# Fitting a minibinder to a helical patch on ClpP

How can a small protein cover a surface where oily side chains lie among polar and charged ones? It has to bury hydrocarbon without stranding groups that need water or a hydrogen bond. Here that surface belongs to ClpP, the proteolytic subunit of the ATP-dependent Clp protease from Nitratidesulfovibrio vulgaris. All structures and binding outcomes below are computed, and none is measured.

Target sequence: MPVPIVIESTGRAERAYDIYSRLLKDRIVLLGTPIDDQVASLICAQLLFLESENPEKEIHMYINSPGGSVTAGMAIYDTMQYINSPVSTLCMGQAASMGALLLAAGAPGLRFSLPHSRIMIHQPSGGFQGQATDIDIQAREVLRLKQSLNAIMSQHTGKPLEQVALDTERDYFMGPEEAQAYGLIDRVLTSRSEATDTISK

Starting 94-residue binder: GLRIDVDELGETPAEIREFRQAFADDMFRIFGELGLDEELLQTAARIQGALFRLEDSDDPDEQRRLRRRIRRLVDRLNDLIERLEREQERARRQ

A model of the two together, with the target as the first chain:
């Protein structure tokens, strides 16, 4: 898929950037798609590059994602926790499933949403085929992932594990204020003038 | 242009820092021209890491090893850039 080109004028010259490269220059990493292995690899590479460029400076992750592959999302999650640069998160549009987990995984105090976003948490799902033993093995793995994801969500929200397990039994939709009360985000932002500038950088 | 000249890497910590900062600026320009390629990002991150370690190193043997590694990584980076430029040029002619 072709990537939009942005022209930046410096007063003497013009530079052409693809939009994601221009955002990266401002330490903005955009997660705007479903999460699969290719998306995760590219997001992780961007996080690692920005860390290598300046390990102490904040990275800004903008999230508009329905979620996707749990293993792909976990690669991004682990990289966010691993690197020294603090990663802020901003939900714009939606953060569902693994997208919501990544939203909550932002640095403490730096997890945000715009006012009309939709945030949703639920348990992992799967479909399995094969002989009865194969299906059992796969189902046990999904249940193991469910426990692990609930523990991570409990850690980042401060909710008791058993409460997270109950809430994620079915699709649990929240507006931004509800997500804040749940502990998924720290603040709802209505305009850039209300931000502390951590989002714009 | 779209090529990193490792021979511009200086000897002192201040000169190494200057090269490292210029390298970052060059990489943002290259990303803008060629797009965000996973291998390009990963190779650039490895170069930045090695440059950071070189800047902080007091050990001449470590310094020599890091400089050789940086040269190899920059050669790899320049090969990647050349391939991506050829791919972009062929796509434009289509």
């Amino acid at each position: 898929m072709p990537v939009p080109i942005v022209i930046e004028s410096t007063g003497r010259a013009e530079r052409a950037y693809d939009i994601y490269s221009r955002l990266l220059k401002d330490r903005i990493v955009l997660l705007g798609t479903p999460i699969d292995d290719q998306v995760a690899s590219l997001i992780c590479a961007q996080l690692l590059f920005l860390e290598s460029e300046n390990p102490e400076k904040e990275i800004h992750m903008y999230i508009n994602s329905p979620g996707g592959s749990v293993t792909a999302g976990m690669a991004i999650y682990d990289t966010m926790q691993y690197i020294n640069s603090p990663v802020s998160t901003l939900c714009m549009g939606q953060a569902a499933s693994m997208g919501a987990l990544l939203l909550a995984a932002g640095a403490p105090g730096l997890r945000f949403s715009l006012p009309h976003s939709r945030i949703m948490i639920h348990q992992p799902s799967g479909g399995f085929q094969g002989q009865a033993t194969d299906i059992d093995i796969q189902a046990r793995e999904v249940l193991r992932l469910k426990q692990s994801l609930n523990a991570i969500m409990s850690q980042h929200t401060g909710k008791p594990l058993e409460q997270v397990a109950l809430d994620t039994e079915r699709d649990y939709f929240m507006g931004p204020e509800e997500a804040q009360a749940y502990g998924l985000i720290d603040r709802v932002l209505t305009s850039r003038s209300e931000a502390t500038d951590t989002i714009s950088k | 242009g779209l090529r990193i000249d490792v021979d511009e890497l200086g000897e002192t910590p201040a000169e190494i820092r200057e090269f490292r900062q210029a390298f970052a600026d060059d990489m943002f320009r290259i990303f803008g021209e060629l797009g965000l390629d996973e291998e390009l990002l990963q190779t650039a991150a490895r170069i930045q890491g090695a440059l950071f370690r070189l800047e902080d190193s007091d050990d001449p043997d470590e310094q020599r090893r890091l400089r050789r590694r940086i040269r190899r990584l920059v050669d790899r980076l320049n090969d990647l850039i050349e391939r991506l430029e050829r791919e972009q040029e062929r796509a434009r002619r289509q």

The binder meets the site with helix 1, helix 2 and the loop between them. Each mutant is made from, and compared with, the parent, meaning the best design so far. Replacements are always in the binder, and target residues are identified as such.

## The loop and its flanking helices

Problem. What follows from F31Y in helix 1, G35L in the loop and E38S in helix 2?

Solution. The mutant ranks far lower and has no reliable placement. In the parent, F31 lies against target L24 and F49, G35 grazes target D18 and S21, and E38 meets target S41. A buried hydroxyl or a crowded loop could be responsible, but the effects cannot be separated.

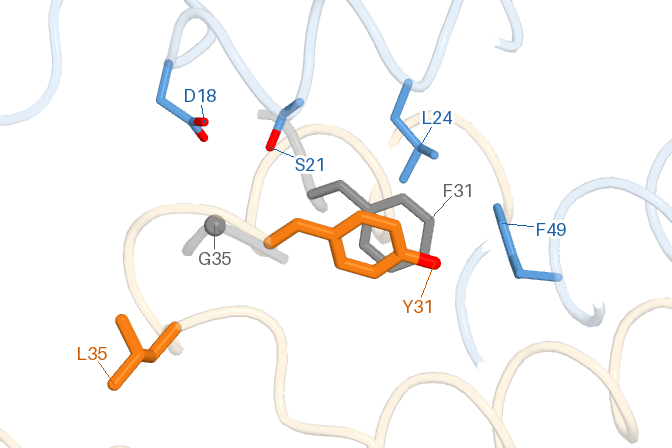
F31Y and G35L, with old side chains gray, new ones orange, and target D18, S21, L24 and F49 blue. Dashes in these pictures mark polar contacts in a single prediction; only those that persist from model to model count as bonds in the text.

Problem. How does F31H fare with E38N and A45T in helix 2?

Solution. This combination is expected to reduce affinity greatly, and its pose is uncertain. Both F31 and A45 originally touch target F49, so more polar neighbours may suit that ring poorly.

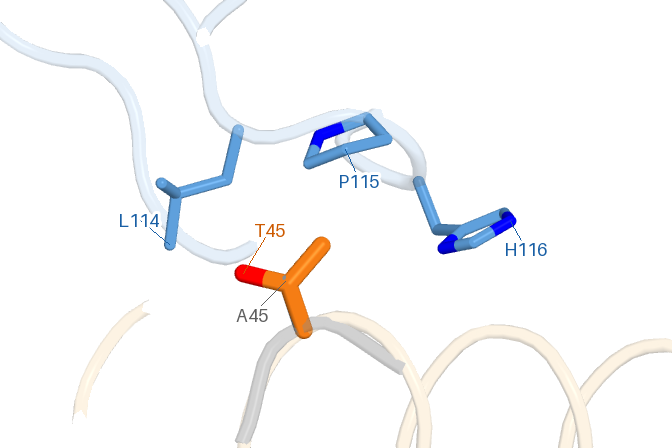
A45T, with the parent overlaid on the new pose, near target L114, P115 and H116.

Problem. What does reversing a charge with E38K do?

Solution. It ranks lower. Lysine touches target S41 just as glutamate does, while binder F52 shifts from target P55 to E53. These contacts do not clearly explain the loss.

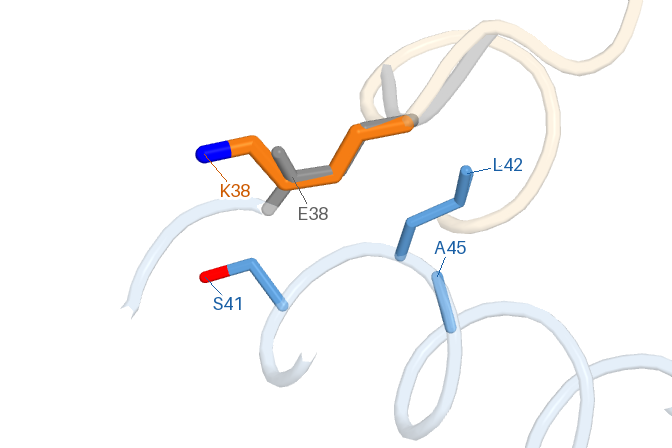
E38K beside target S41, L42 and A45.

Problem. What about E38A at the same position?

Solution. Alanine is expected to enhance affinity, and this mutant becomes the parent. A38 keeps target S41 and adds target L42. Binder Q42 also reaches target A45, although F52 leaves target P55. A small, uncharged side chain plausibly lets helix 2 settle closer.

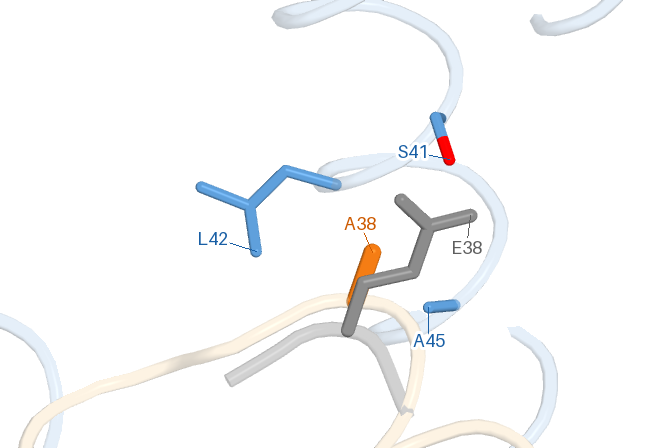
E38A beside target S41, L42 and A45.

Problem. How does the loop respond to L36N?

Solution. The design ranks lower. Leucine rests against target Y20, S21 and Q46, whereas asparagine hydrogen-bonds to the latter two and loses the tyrosine. Binder Q42 also leaves target A45, while F52 gains contacts. The new bonds probably fail to repay the lost hydrophobic packing.

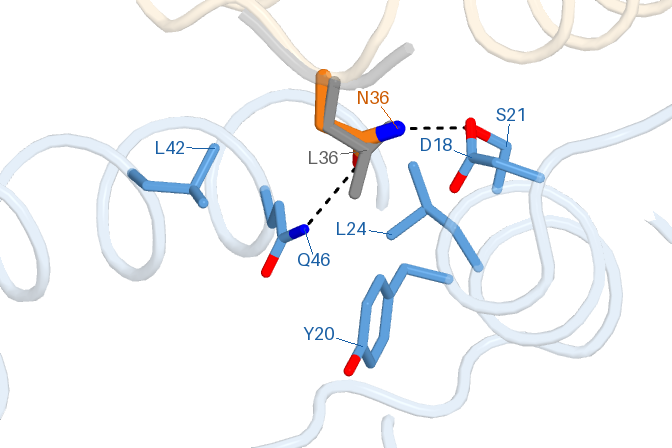
L36N among target Y20, S21 and Q46.

Problem. What happens when F31M accompanies L36G?

Solution. Predicted affinity falls sharply, with no dependable pose. The ring facing target L24 and F49 becomes a flexible chain, and the side chain facing target Y20 disappears. Either could loosen the fit.

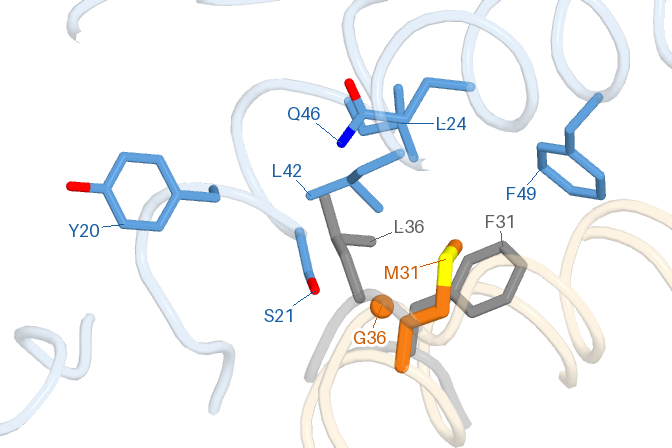
F31M and L36G with target Y20, L24, Q46 and F49.

Problem. Where do F31N, L36S and the helix 2 replacement Q48I leave the design?

Solution. It ranks far lower and cannot be placed confidently. Small polar groups replace the hydrocarbon covering target Y20, L24 and F49, a likely cost. The effect of changing Q48, which originally touches target S52, is unresolved.

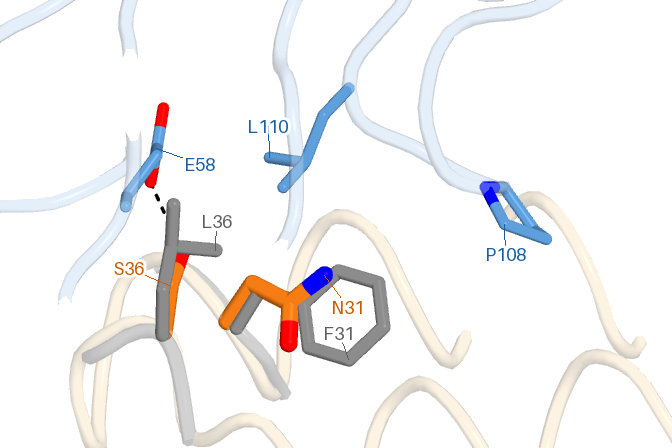
L36S and F31N, with the parent overlaid on the new pose, near target E58, P108 and L110.

## The surface around target F49

Problem. What is the effect of D37N in the loop with L41A and Q48F in helix 2?

Solution. Together they are expected to reduce affinity. L41 spans target A45, Q46 and F49, but alanine reaches only the first. F48 extends from target S52 to F49 and E53, and binder D25 gains a salt bridge to target K25, apparently too little compensation. Position 37 only brushes target L42 either way.

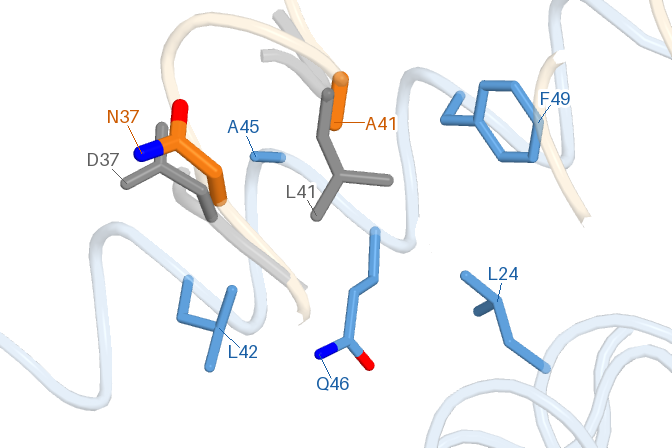
L41A and D37N with target L42, A45, Q46 and F49.

Problem. How does helix 1 take F31N with G32H?

Solution. The pair ranks far lower, leaving the pose in doubt. Asparagine removes the ring beside target F49, while histidine adds bulk where glycine skims target A16, Y17, D18 and S21. Lost packing and crowding are both plausible.

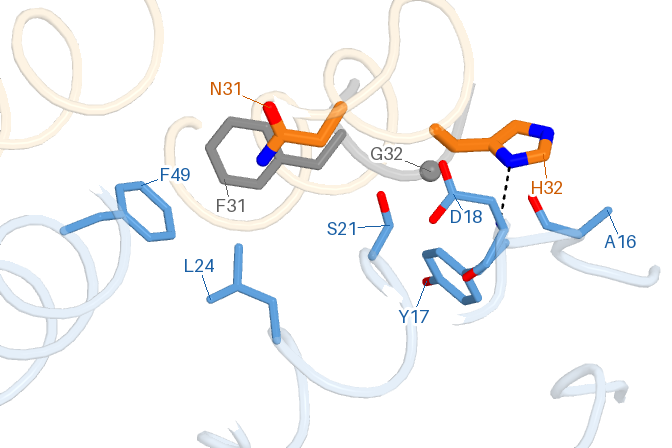
G32H and F31N with target Y17, D18, S21 and F49.

Problem. What comes of F28L in helix 1 and F52H in helix 2?

Solution. A large loss of affinity is expected. F28 covers target L24, K25 and F49, while leucine retains only the lysine. New hydrogen bonds join H52 to the backbone of target S52 and Q48 to target E53. The lost aromatic coverage may outweigh them, though neither replacement is tested alone.

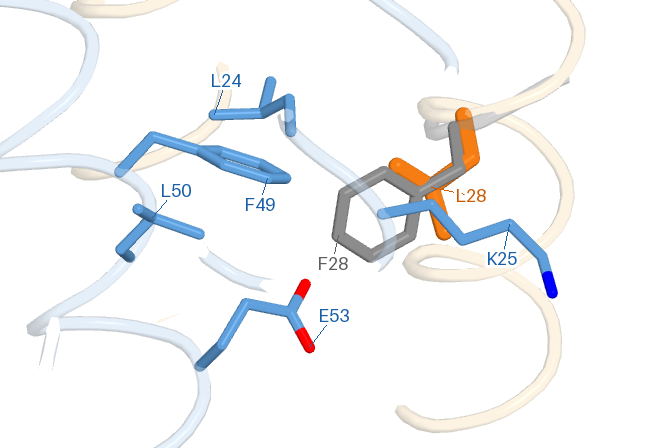
F28L facing target L24, K25 and F49.

Problem. How does M27E in helix 1 combine with Q42V and F52K in helix 2?

Solution. The result ranks far lower, without a trustworthy pose. In the parent, M27 touches target F49, Q42 meets target A45, and F52 grazes target S52 and E53. A carboxylate beside the target's ring is one possible cause.

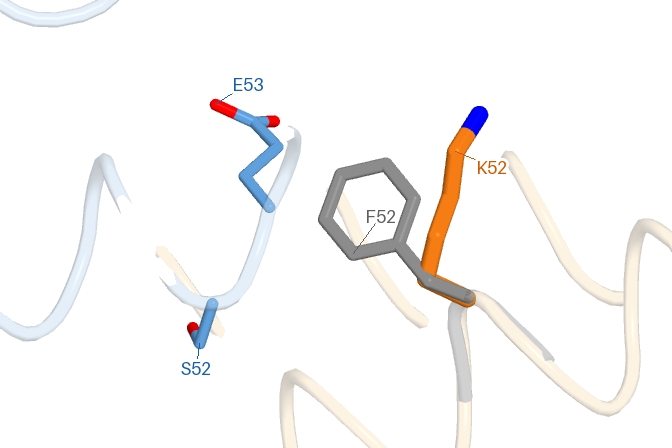
F52K, with the parent overlaid on the new pose, near target S52 and E53.

Problem. What does A44K in helix 2 do alone?

Solution. It is expected to reduce affinity greatly, and no convincing placement emerges. The methyl group of A44 sits against target F49, where there is probably little room for a long, charged chain.

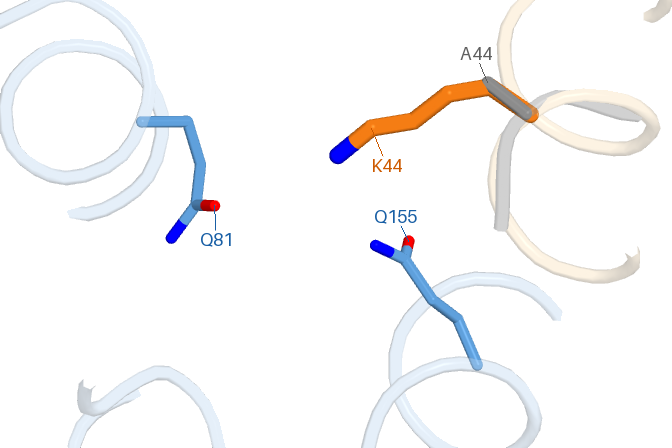
A44K, with the parent overlaid on the new pose, near target Q81 and Q155.

Problem. What about D37F with A45N?

Solution. This mutant ranks far lower, its position unresolved. D37 scarcely reaches target L42, whereas binder A45 nestles against target L48 and F49. An amide among those nonpolar groups seems the likelier cost, though F37 may contribute.

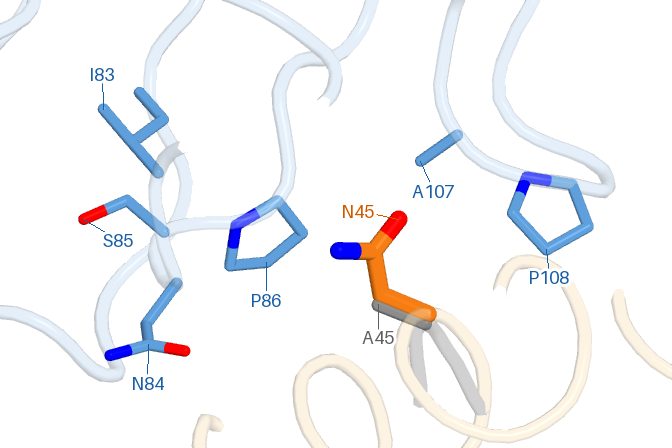
A45N, with the parent overlaid on the new pose, near target I83, N84, S85 and P86.

Problem. What follows from pairing F28D with F31N?

Solution. Expected affinity drops steeply, and the pose is unreliable. Both original rings lie against target L24 and F49. Aspartate might in principle pair with target K25, but short polar groups are unlikely to replace that hydrophobic cover.

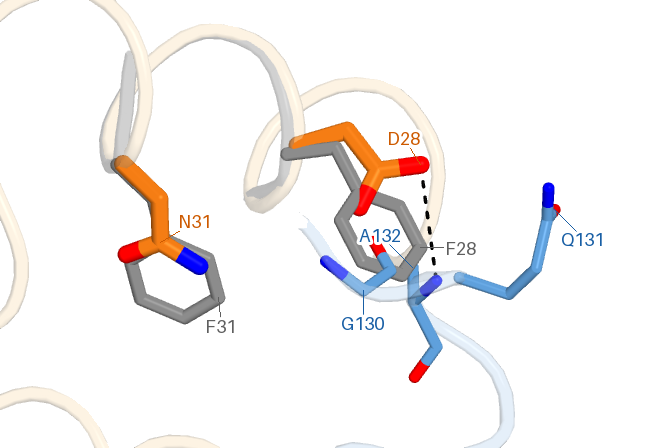
F28D and F31N, with the parent overlaid on the new pose, near target G130, Q131 and A132.

## The edges of the interface

Problem. How does L2Y, near the N-terminus, fare with Q42L and F52R?

Solution. The trio ranks higher and is carried forward. Where F52 only grazes the surface, R52 hydrogen-bonds to the backbone of target S52 and E53 and leans on target P55. Binder L42 keeps the contact with target A45, F28 gains target E53, and position 2 makes no lasting contact. Arginine's hydrogen-bond donors may explain the gain, but their contribution is not isolated.

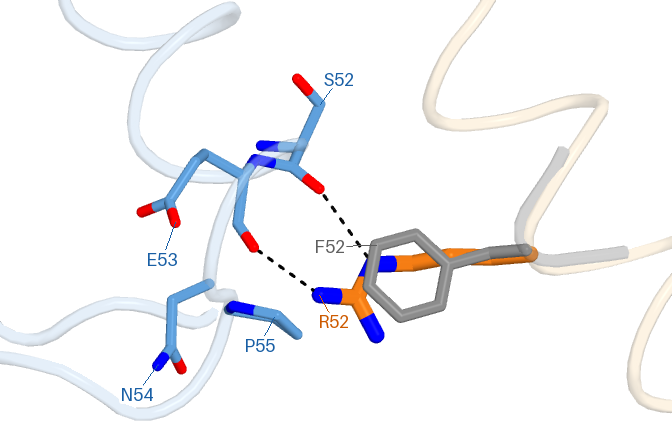
F52R alongside target S52, E53, N54 and P55.

Problem. What happens with L36R and the reversion R52F?

Solution. They are expected to reduce affinity. R36 retains target Y20 and S21, adds target L24 and L42, and hydrogen-bonds to target Q46. F52 keeps target P55 but forfeits the backbone bonds, while binder A38 and A45 lose target L42 and L48, respectively. Those losses, or partial burial of the new charge, could be responsible.

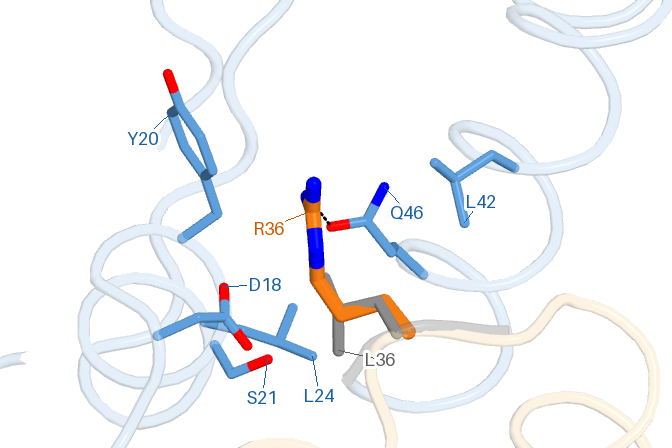
L36R among target Y20, S21, L24, L42 and Q46.

Problem. What do E33M, G35Y and A38N do in and around the loop?

Solution. The mutant ranks far lower. M33 loses a faint contact with target A16, Y35 reaches target V3, and N38 keeps target S41 and L42. Despite some gains along helix 1, F31 loses its backbone hydrogen bond to target S21, and L36 leaves target S21 and Q46. This suggests a displaced loop.

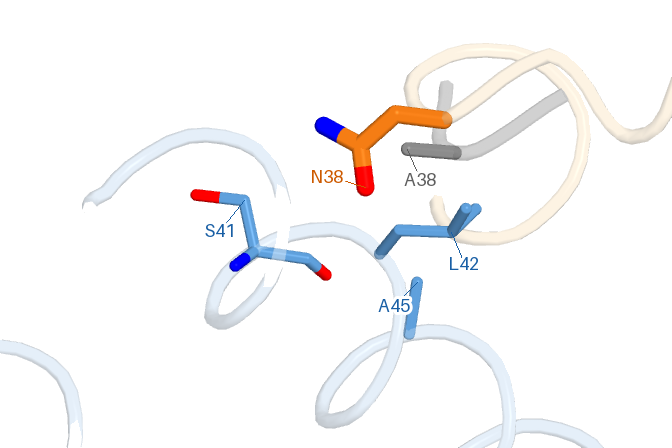
A38N beside target S41, L42 and A45.

Problem. How do G49R in helix 2 and L77A in helix 3 affect the design?

Solution. It ranks slightly higher, and both are kept. Unlike glycine, R49 just reaches target E51 and S52. Position 77 has no lasting target contact before or after, and F31 loses target L24. The contacts offer no clear reason for the small gain.

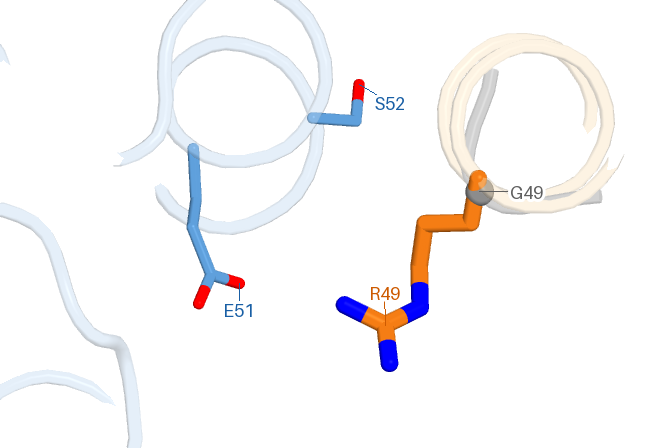
G49R near target E51 and S52.

## The whole interface

The best design carries L2Y, E38A, Q42L, G49R, F52R and L77A. It ranks far higher than the start, and its interface is predicted with confidence.

Final sequence: GYRIDVDELGETPAEIREFRQAFADDMFRIFGELGLDAELLLTAARIQRALRRLEDSDDPDEQRRLRRRIRRLVDRANDLIERLEREQERARRQ

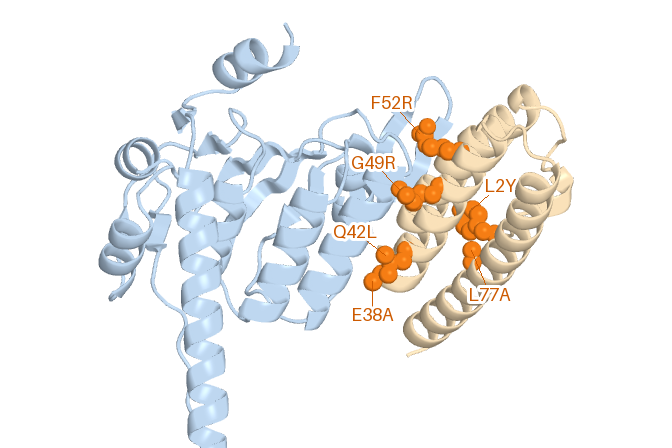
The final complex, with the target pale blue, the binder pale orange and the changed side chains as orange spheres.

The predictions favor a hydrophobic cover around target F49: phenylalanines at binder positions 28 and 31, methionine at 27, leucine at 41, and small alanines at 44 and 45. Of these, only position 44 is tested alone. Toward the loop, they prefer leucine at 36 against target Y20, and alanine at 38 over glutamate or lysine. Arginine at 52, bonding to the target's backbone, is favored in company with L42 and Y2.

They argue against lysine at 44, polar replacements in the hydrophobic centre and, less certainly, bulk at glycines 32 and 35. In these models, new hydrogen bonds appear most useful at the rim, with the central packing preserved.